How does a binder cover an oily patch without stranding the charges around it? This site mixes methionine, tryptophan, isoleucine and leucine with glutamate, lysine and arginine, spread over helices and loops. It belongs to an S-layer homology domain-containing protein from Paenibacillaceae, and the sequence shown may be just one domain.

Target: MSITRAELAMMGAKAVGATITLVTTTGFADDSEIPAWARSAIFSIKELGILKGRSHNIFAPQATATRAEAITLIMNLIQAK

The binder is a nanobody (VHH), numbered sequentially along its chain, whose CDR loops form most of the interface.

Starting design: QVQLVESGGGLVQAGGSLRLSCAASGRTFSTFAMGWFRQAPGKEREFVAAILLIFDTTYYADSVKGRFTISRDNAKNTVYLQMNSLKPEDTAVYYCAAMTSRTGDFRPEDYDYWGQGTQVTVSS

Folding the sequences together gives this model.
Amino acid sequence: MSITRAELAMMGAKAVGATITLVTTTGFADDSEIPAWARSAIFSIKELGILKGRSHNIFAPQATATRAEAITLIMNLIQAK
Amino acid sequence: QVQLVESGGGLVQAGGSLRLSCAASGRTFSTFAMGWFRQAPGKEREFVAAILLIFDTTYYADSVKGRFTISRDNAKNTVYLQMNSLKPEDTAVYYCAAMTSRTGDFRPEDYDYWGQGTQVTVSS
Repeated sequence: MSITRAELAMMGAKAVGATITLVTTTGFADDSEIPAWARSAIFSIKELGILKGRSHNIFAPQATATRAEAITLIMNLIQAK
Repeated sequence: QVQLVESGGGLVQAGGSLRLSCAASGRTFSTFAMGWFRQAPGKEREFVAAILLIFDTTYYADSVKGRFTISRDNAKNTVYLQMNSLKPEDTAVYYCAAMTSRTGDFRPEDYDYWGQGTQVTVSS
């Protein structure tokens, strides 16, 4: 099963109970490519350190999430409770 | 290939409540989000609320936050808009819409399927 990094971020944000709202910016260089539905989730998981961006301050919202990224998210969720 | 049918509109006094329903039929398995827009006479169609069907995440326009709640029935392909504390400025035709793209924003151009609309009139 393949999911995007934006979808992974949404799963992580929901798992920690982050409030999902419409926001206009995440702080990533590719902010304009991040769909509106994912922006607050991506911002939240960045601020909580649950999932990191890629090089050059790029989030890459439409890229396929890697197994390593998914495992890292799960491990970080366990530590956050 | 998705058909949307709204119901529940009508006339209500300011401060009252209405619940709109949107029944989806057809090839609904590809639908990523469903939502509501509204259009008052002489104005452009504006976003009201959306729900992502896989995530059950909800989004609202600032003008309706705290007053409107979008939800869905897990056993049905039906989405609801509970409208509380209605104001005359909420008067509009309300449209249900469905989006299949995961890359769209909540603008009318991003929705592939639209209902026929249901009139909501809020009297003072």

Every structure and outcome here is computed, not measured. Each candidate mutates the best design so far, initially the starting design, and is compared with it. Residues belong to the binder unless marked as the target's.

## Candidate 1

What do T58P and Y59V do in CDR2? Thr58 grazes target Ile20. Tyr59 lies against the target's Ile20, Thr21, Leu22 and Trp37, hydrogen-bonding to the Trp37 backbone.

Result: The pair is predicted to be severely damaging, and no reliable pose emerges. Proline may distort the backbone while valine gives up the hydrogen bond, but their effects cannot be separated here.

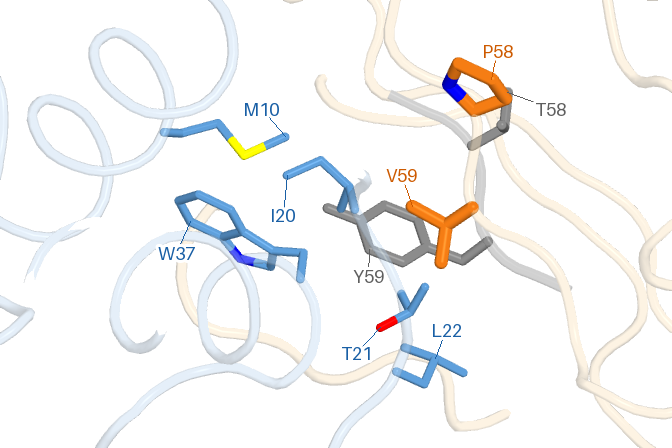
Y59V and T58P near target Ile20, Leu22 and Trp37, with old side chains gray, new ones orange and target residues blue. In every panel, a dashed line is a polar contact in that particular model; the text follows the consensus of the predictions, so the two can differ.

## Candidate 2

How do F32L, F55K and T103S fare together? Phe32 in CDR1 touches target Trp37, and Thr103 in CDR3 touches target Gln62. Phe55 in CDR2 rests on the target's Glu7, Met10 and Lys14, with a backbone hydrogen bond to Lys14.

Result: They are expected to hurt badly, leaving the binder's placement uncertain. Losing aromatic surface and putting a positive charge near target Lys14 are both plausible causes.

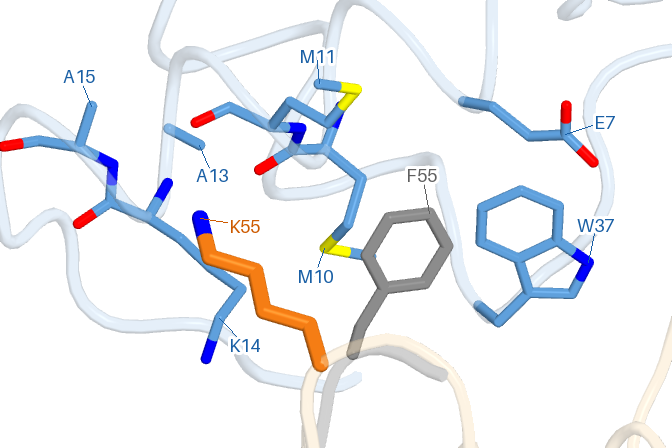
F55K, laid onto the earlier pose, near target Glu7, Met10 and Lys14.

## Candidate 3

What about F32H, F55R and R102H? Phe32 meets target Trp37, and Phe55 covers the target's Glu7, Met10 and Lys14. Arg102 in CDR3 forms a salt bridge with target Glu7 and a backbone hydrogen bond to target Trp37.

Result: This set is computed to be highly unfavorable, with no dependable complex. Polar replacements for the phenylalanines may pack poorly, and the short, mostly neutral histidine is unlikely to keep the salt bridge.

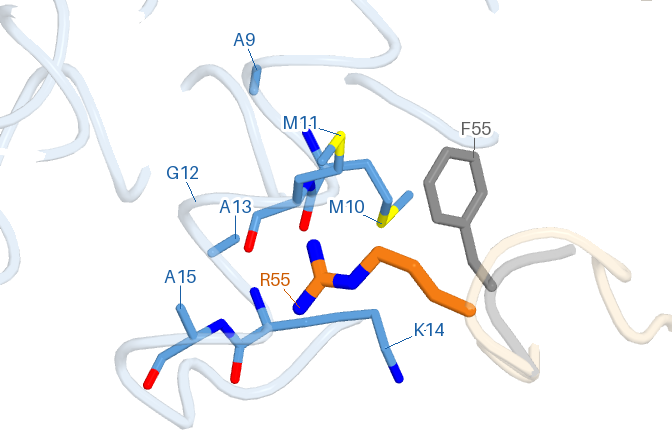
F55R, laid onto the earlier pose, near target Met10, Met11 and Lys14.

## Candidate 4

What happens with F32N alone, where the phenylalanine ring leans on target Trp37?

Result: The mutation is predicted to be very damaging, and the binder finds no convincing position. Since nothing else changes, the ring probably matters: a small polar amide offers little surface to tryptophan's broad indole.

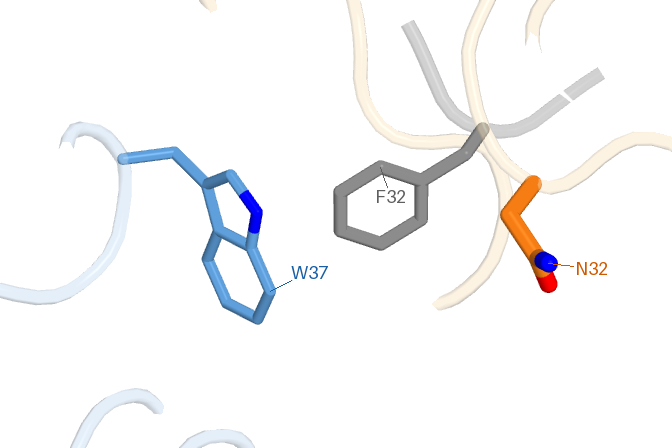
F32N beside target Trp37.

## Candidate 5

How does CDR3 respond to G104Y? Gly104 only brushes the target's Pro35 and Trp37.

Result: Tyrosine is expected to hurt greatly, and no trustworthy pose remains. Such light contacts explain little. Glycine may permit a backbone turn that other residues resist, or there may be no room for a ring.

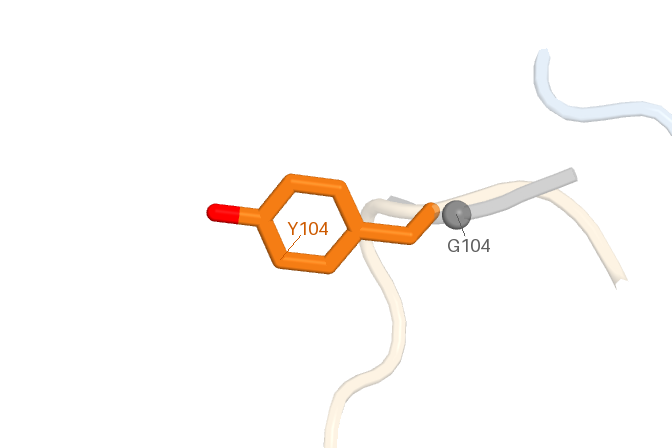
G104Y, with no target residue close enough to be drawn.

## Candidate 6

What does D105Y do? Asp105 in CDR3 sits against target Ala36 and hydrogen-bonds to its backbone.

Result: A strongly unfavorable outcome is computed, without a clear binding geometry. The bulky, neutral ring probably cannot replace a carboxylate as a polar partner, particularly with the target's positive Arg39 nearby.

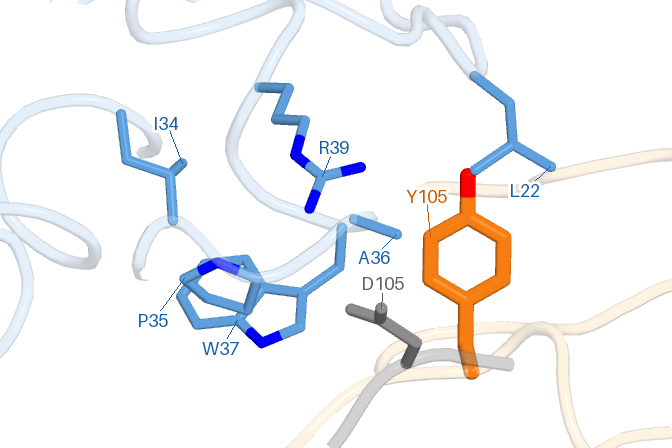
D105Y, laid onto the earlier pose, near target Ala36, Trp37 and Arg39.

## Candidate 7

What follows from T57V with M99R? Thr57 in CDR2 touches target Ile20, while Met99 in CDR3 has no lasting target contact.

Result: Together they are predicted to be heavily damaging, and the complex is unresolved. Valine closely matches threonine in size, whereas arginine adds a charge that might disturb CDR3, though neither is tested alone.

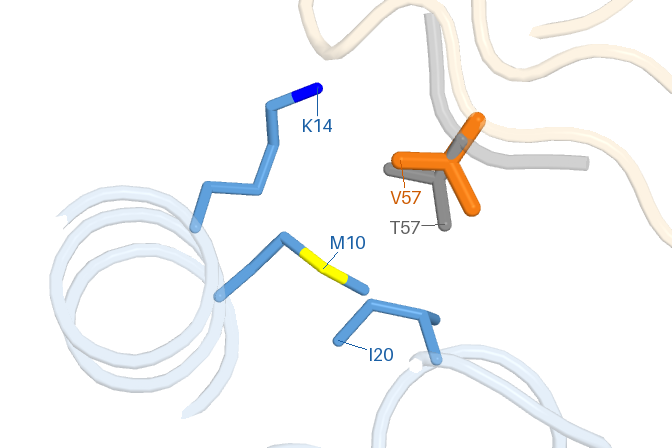
T57V near target Met10, Lys14 and Ile20.

## Candidate 8

How do F55L, R102G and T103L change things? Phe55 lies over the target's Glu7, Met10 and Lys14, Arg102 pairs with target Glu7, and Thr103 meets target Gln62.

Result: The combination is expected to hurt substantially, yielding no credible pose. Leucine at 55 is hydrophobic but lacks a flat face, while glycine removes the salt bridge and may loosen CDR3. Any of the mutations could contribute.

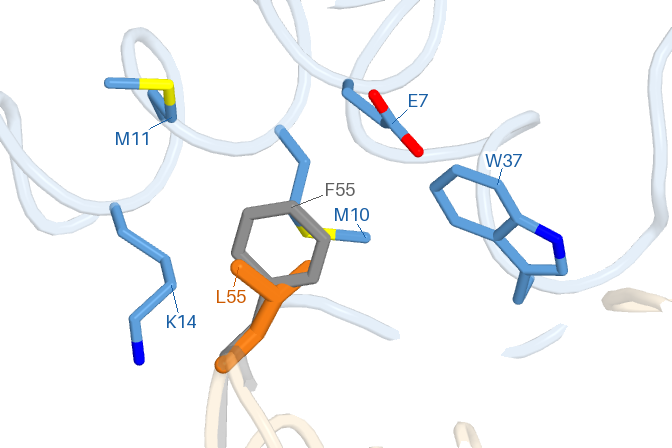
F55L, laid onto the earlier pose, near target Glu7, Met10 and Lys14.

## Candidate 9

What comes of F32L, T103Y and G104S? Phe32 contacts target Trp37, Thr103 contacts target Gln62, and Gly104 skims the target's Pro35 and Trp37.

Result: These are computed to be very unfavorable, with the binder's position in doubt. That fits candidates 4 and 5, which suggest needs for the ring at 32 and glycine at 104. Tyr103's own effect is unknown.

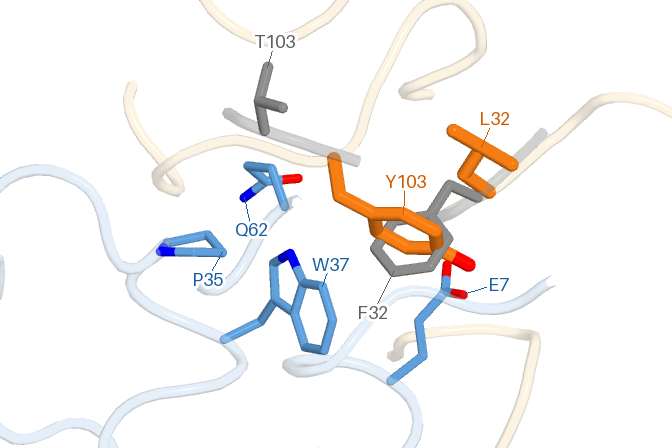
T103Y and F32L, laid onto the earlier pose, near target Trp37 and Gln62.

## Candidate 10

What is the effect of D56S, at a CDR2 aspartate that makes only glancing contact with target Lys14?

Result: Serine is expected to hurt, though less than the earlier mutations, and gives no reliable pose. Opposite charges attract without close packing, so the aspartate may contribute more than its faint contact suggests.

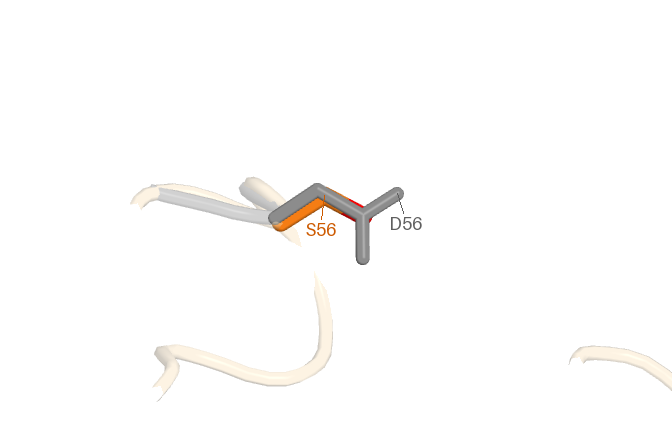
D56S, with no target residue near enough to be drawn.

## Candidate 11

How do I54P, F55W and Y59V work together in CDR2? Ile54 has no stable target contact. Phe55 covers the target's Glu7, Met10 and Lys14, and Tyr59 spans its Ile20, Thr21, Leu22 and Trp37.

Result: The set is predicted to be advantageous and becomes the best design so far. Trp55 keeps the target's Glu7 and Met10 and trades Lys14 for Trp37. Val59 meets the target's Ile20, Leu22 and Ser40, while Pro54 stays clear.

Leu52 now touches target Met10, Thr57 leaves target Ile20 to hydrogen-bond with the Met10 backbone, and Tyr60 forms a backbone-to-backbone hydrogen bond with target Ile20. Arg102 loses its hydrogen bond to target Trp37, and Thr103 leaves target Gln62. The larger ring and smaller valine may let CDR2 settle differently, perhaps stiffened by proline, but no single mutation can take the credit.

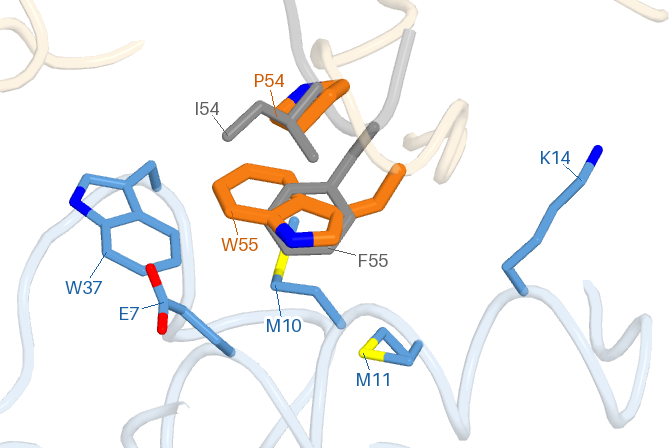
F55W and I54P near target Glu7, Met10 and Trp37.

## Candidate 12

What does L52I do, given that this CDR2 leucine rests on the target's Met10 and Trp37?

Result: Isoleucine is computed to be favorable and is carried forward. It keeps target Met10 but loses Trp37 in this model, and Val59 slips off target Ile20. The contacts do not explain the gain; branching nearer the backbone might steady the strand.

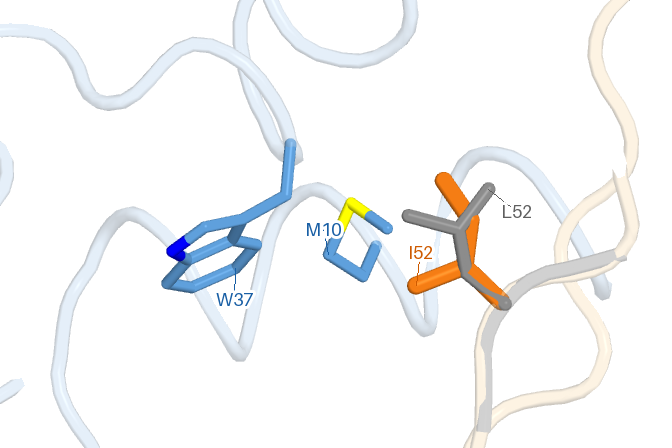
L52I beside target Met10 and Trp37.

## Candidate 13

What about W55F, T57V and V59Y? Trp55 now touches the target's Glu7, Met10, Met11 and Trp37. Thr57 lies against target Met10 and hydrogen-bonds to its backbone, and Val59 meets the target's Leu22 and Ser40.

Result: Severe damage is predicted, with no settled pose. The original aromatics at 55 and 59 may no longer suit the remodelled CDR2, and the role of Val57 cannot be singled out.

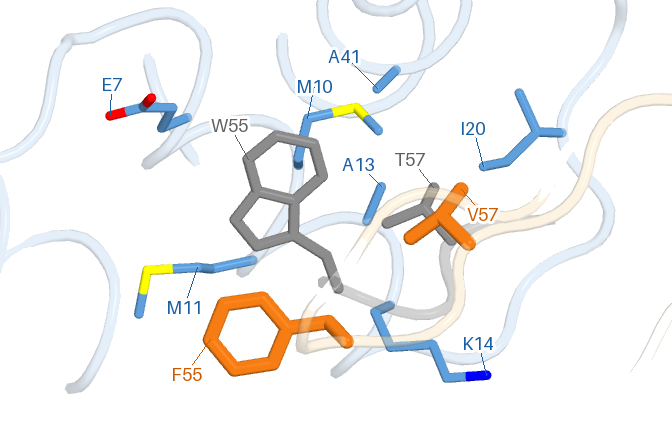
W55F and T57V near target Glu7, Met10 and Lys14.

## Candidate 14

How do V59A and D105P fare? Val59 contacts the target's Leu22 and Ser40. Asp105 touches target Ala36 and now forms a salt bridge with target Arg39.

Result: They are expected to hurt considerably, and no convincing complex forms. Alanine may leave a gap, while proline removes the charge and constrains CDR3.

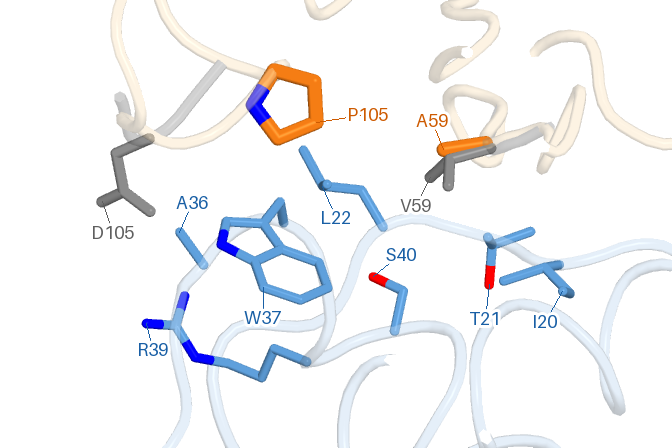
V59A and D105P, laid onto the earlier pose, near target Leu22, Arg39 and Ser40.

## Candidate 15

What happens with I52V, W55M and F106V? Ile52 touches target Met10, Trp55 spans the target's Glu7, Met10, Met11 and Trp37, and Phe106 in CDR3 lies against its Leu22 and Trp37.

Result: The trio is computed to be deeply unfavorable, with no dependable placement. Every replacement is hydrophobic but smaller, which suggests that oily character is insufficient without the volume to fill the site.

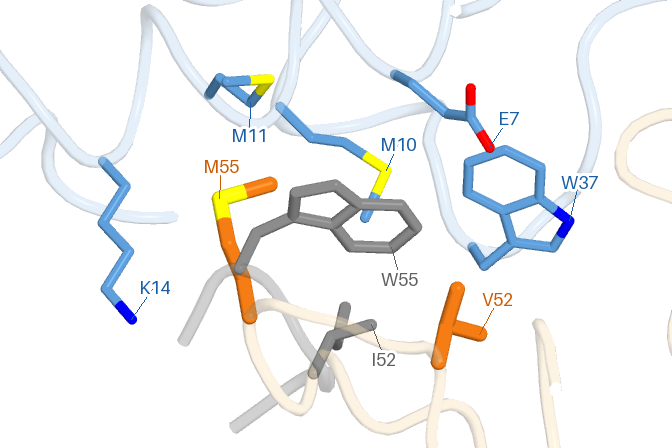
W55M and I52V near target Met10, Met11 and Trp37.

## Candidate 16

What does V59Y do alone, replacing the valine beside the target's Leu22 and Ser40?

Result: Restoring tyrosine is predicted to be highly damaging, and the pose becomes uncertain. The ring that fits the starting design probably crowds the rearranged interface. This mutation alone could account for candidate 13.

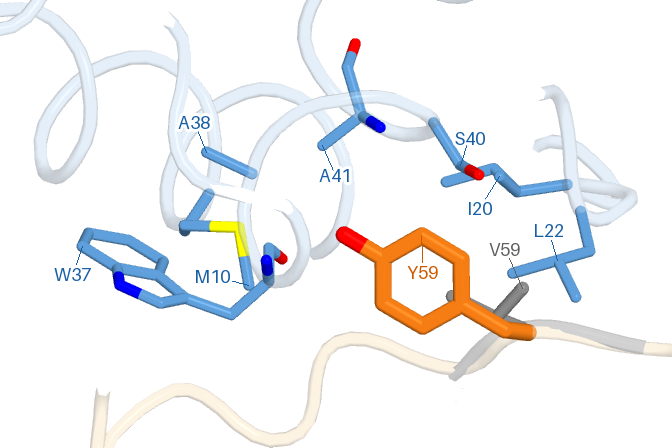
V59Y, laid onto the earlier pose, near target Leu22, Trp37 and Ser40.

## Candidate 17

What follows from I52L with F106I? Ile52 meets target Met10, and Phe106 covers the target's Leu22 and Trp37.

Result: The pair is expected to hurt badly, leaving no credible pose. Leu52 is compatible with a pose in candidate 11, so losing the ring at 106 is the likelier main cause.

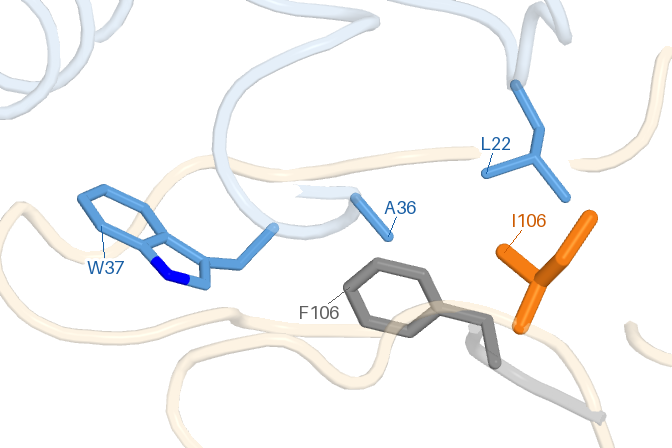
F106I, laid onto the earlier pose, near target Leu22, Ala36 and Trp37.

## Candidate 18

How does CDR2 respond to D56Y and T57R? Asp56 now rests on target Lys14, and Thr57 hydrogen-bonds to the backbone of target Met10.

Result: These are computed to be sharply unfavorable, without a clear pose. Removing an acid and adding a base near target Lys14 may cause repulsion, and both new side chains may be too bulky.

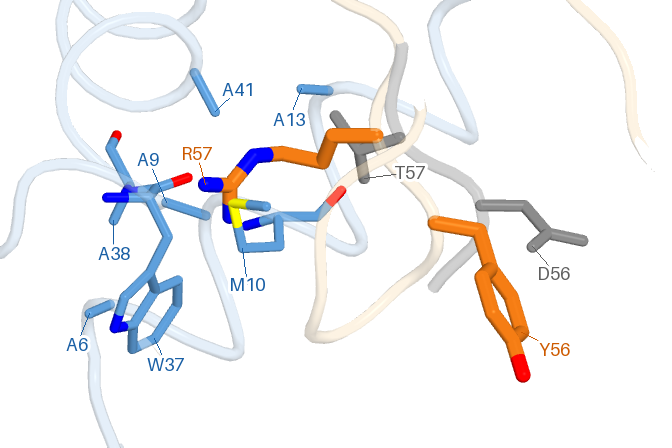
T57R and D56Y, laid onto the earlier pose, near target Met10, Ala13 and Trp37.

## Candidate 19

What do T57V and D105E do? Thr57 contacts target Met10 and hydrogen-bonds to its backbone. Asp105 touches target Ala36 and pairs with target Arg39.

Result: The pair is predicted to be advantageous and is kept. Val57 gives up the hydrogen bond and lies against the target's Met10 and Lys14. Glu105 retains the salt bridge but leaves target Ala36. Val59 regains target Ile20, and Trp55 loses target Met11. Valine may suit the nonpolar stretches of methionine and lysine, and glutamate may reach arginine more easily, but neither mutation is isolated.

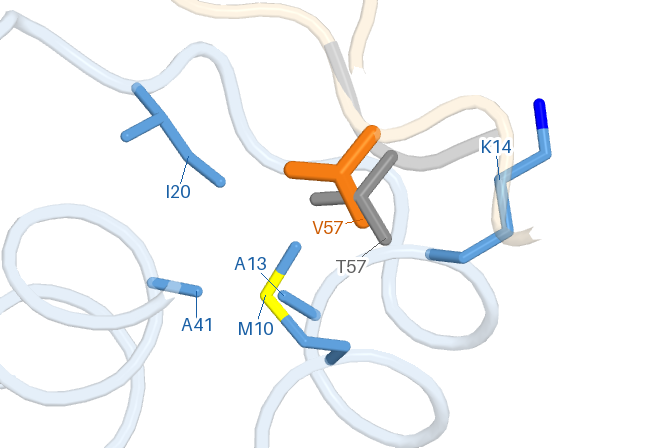
T57V near target Met10, Lys14 and Ile20.

## What the target wants

Candidate 19 is the best overall, carrying L52I, I54P, F55W, T57V, Y59V and D105E. It is predicted to be far better than the start, with a confidently modelled interface.

Final design: QVQLVESGGGLVQAGGSLRLSCAASGRTFSTFAMGWFRQAPGKEREFVAAIILPWDVTVYADSVKGRFTISRDNAKNTVYLQMNSLKPEDTAVYYCAAMTSRTGEFRPEDYDYWGQGTQVTVSS

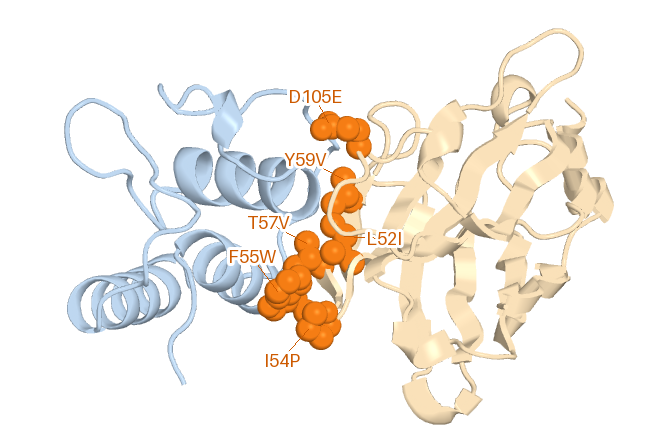
The final complex, with the target pale blue, the binder pale orange and side chains that differ from the start as orange spheres.

The predictions favor aromatic rings around target Trp37, supplied by Phe32, Trp55 and Phe106. They favor compact, branched side chains nearby: Ile52 on the target's Met10 and Trp37, Val57 on its Met10 and Lys14, and Val59 on its Ile20, Leu22 and Ser40.

The framework also takes part. Phe47 touches target Leu22, Tyr60 and Lys65 touch target Thr19, and Tyr60 makes backbone hydrogen bonds with the target's Ile20 and Leu22. Acids are favored at the rim, with Asp56 by target Lys14 and Glu105 paired with target Arg39.

The predictions argue against shrinking the aromatic residues, removing those acids, replacing Gly104 or restoring tyrosine at 59 in the remodelled CDR2. Positive charges at 55 or 57 and proline at 58 or 105 also look unfavorable, though they appear only alongside other mutations.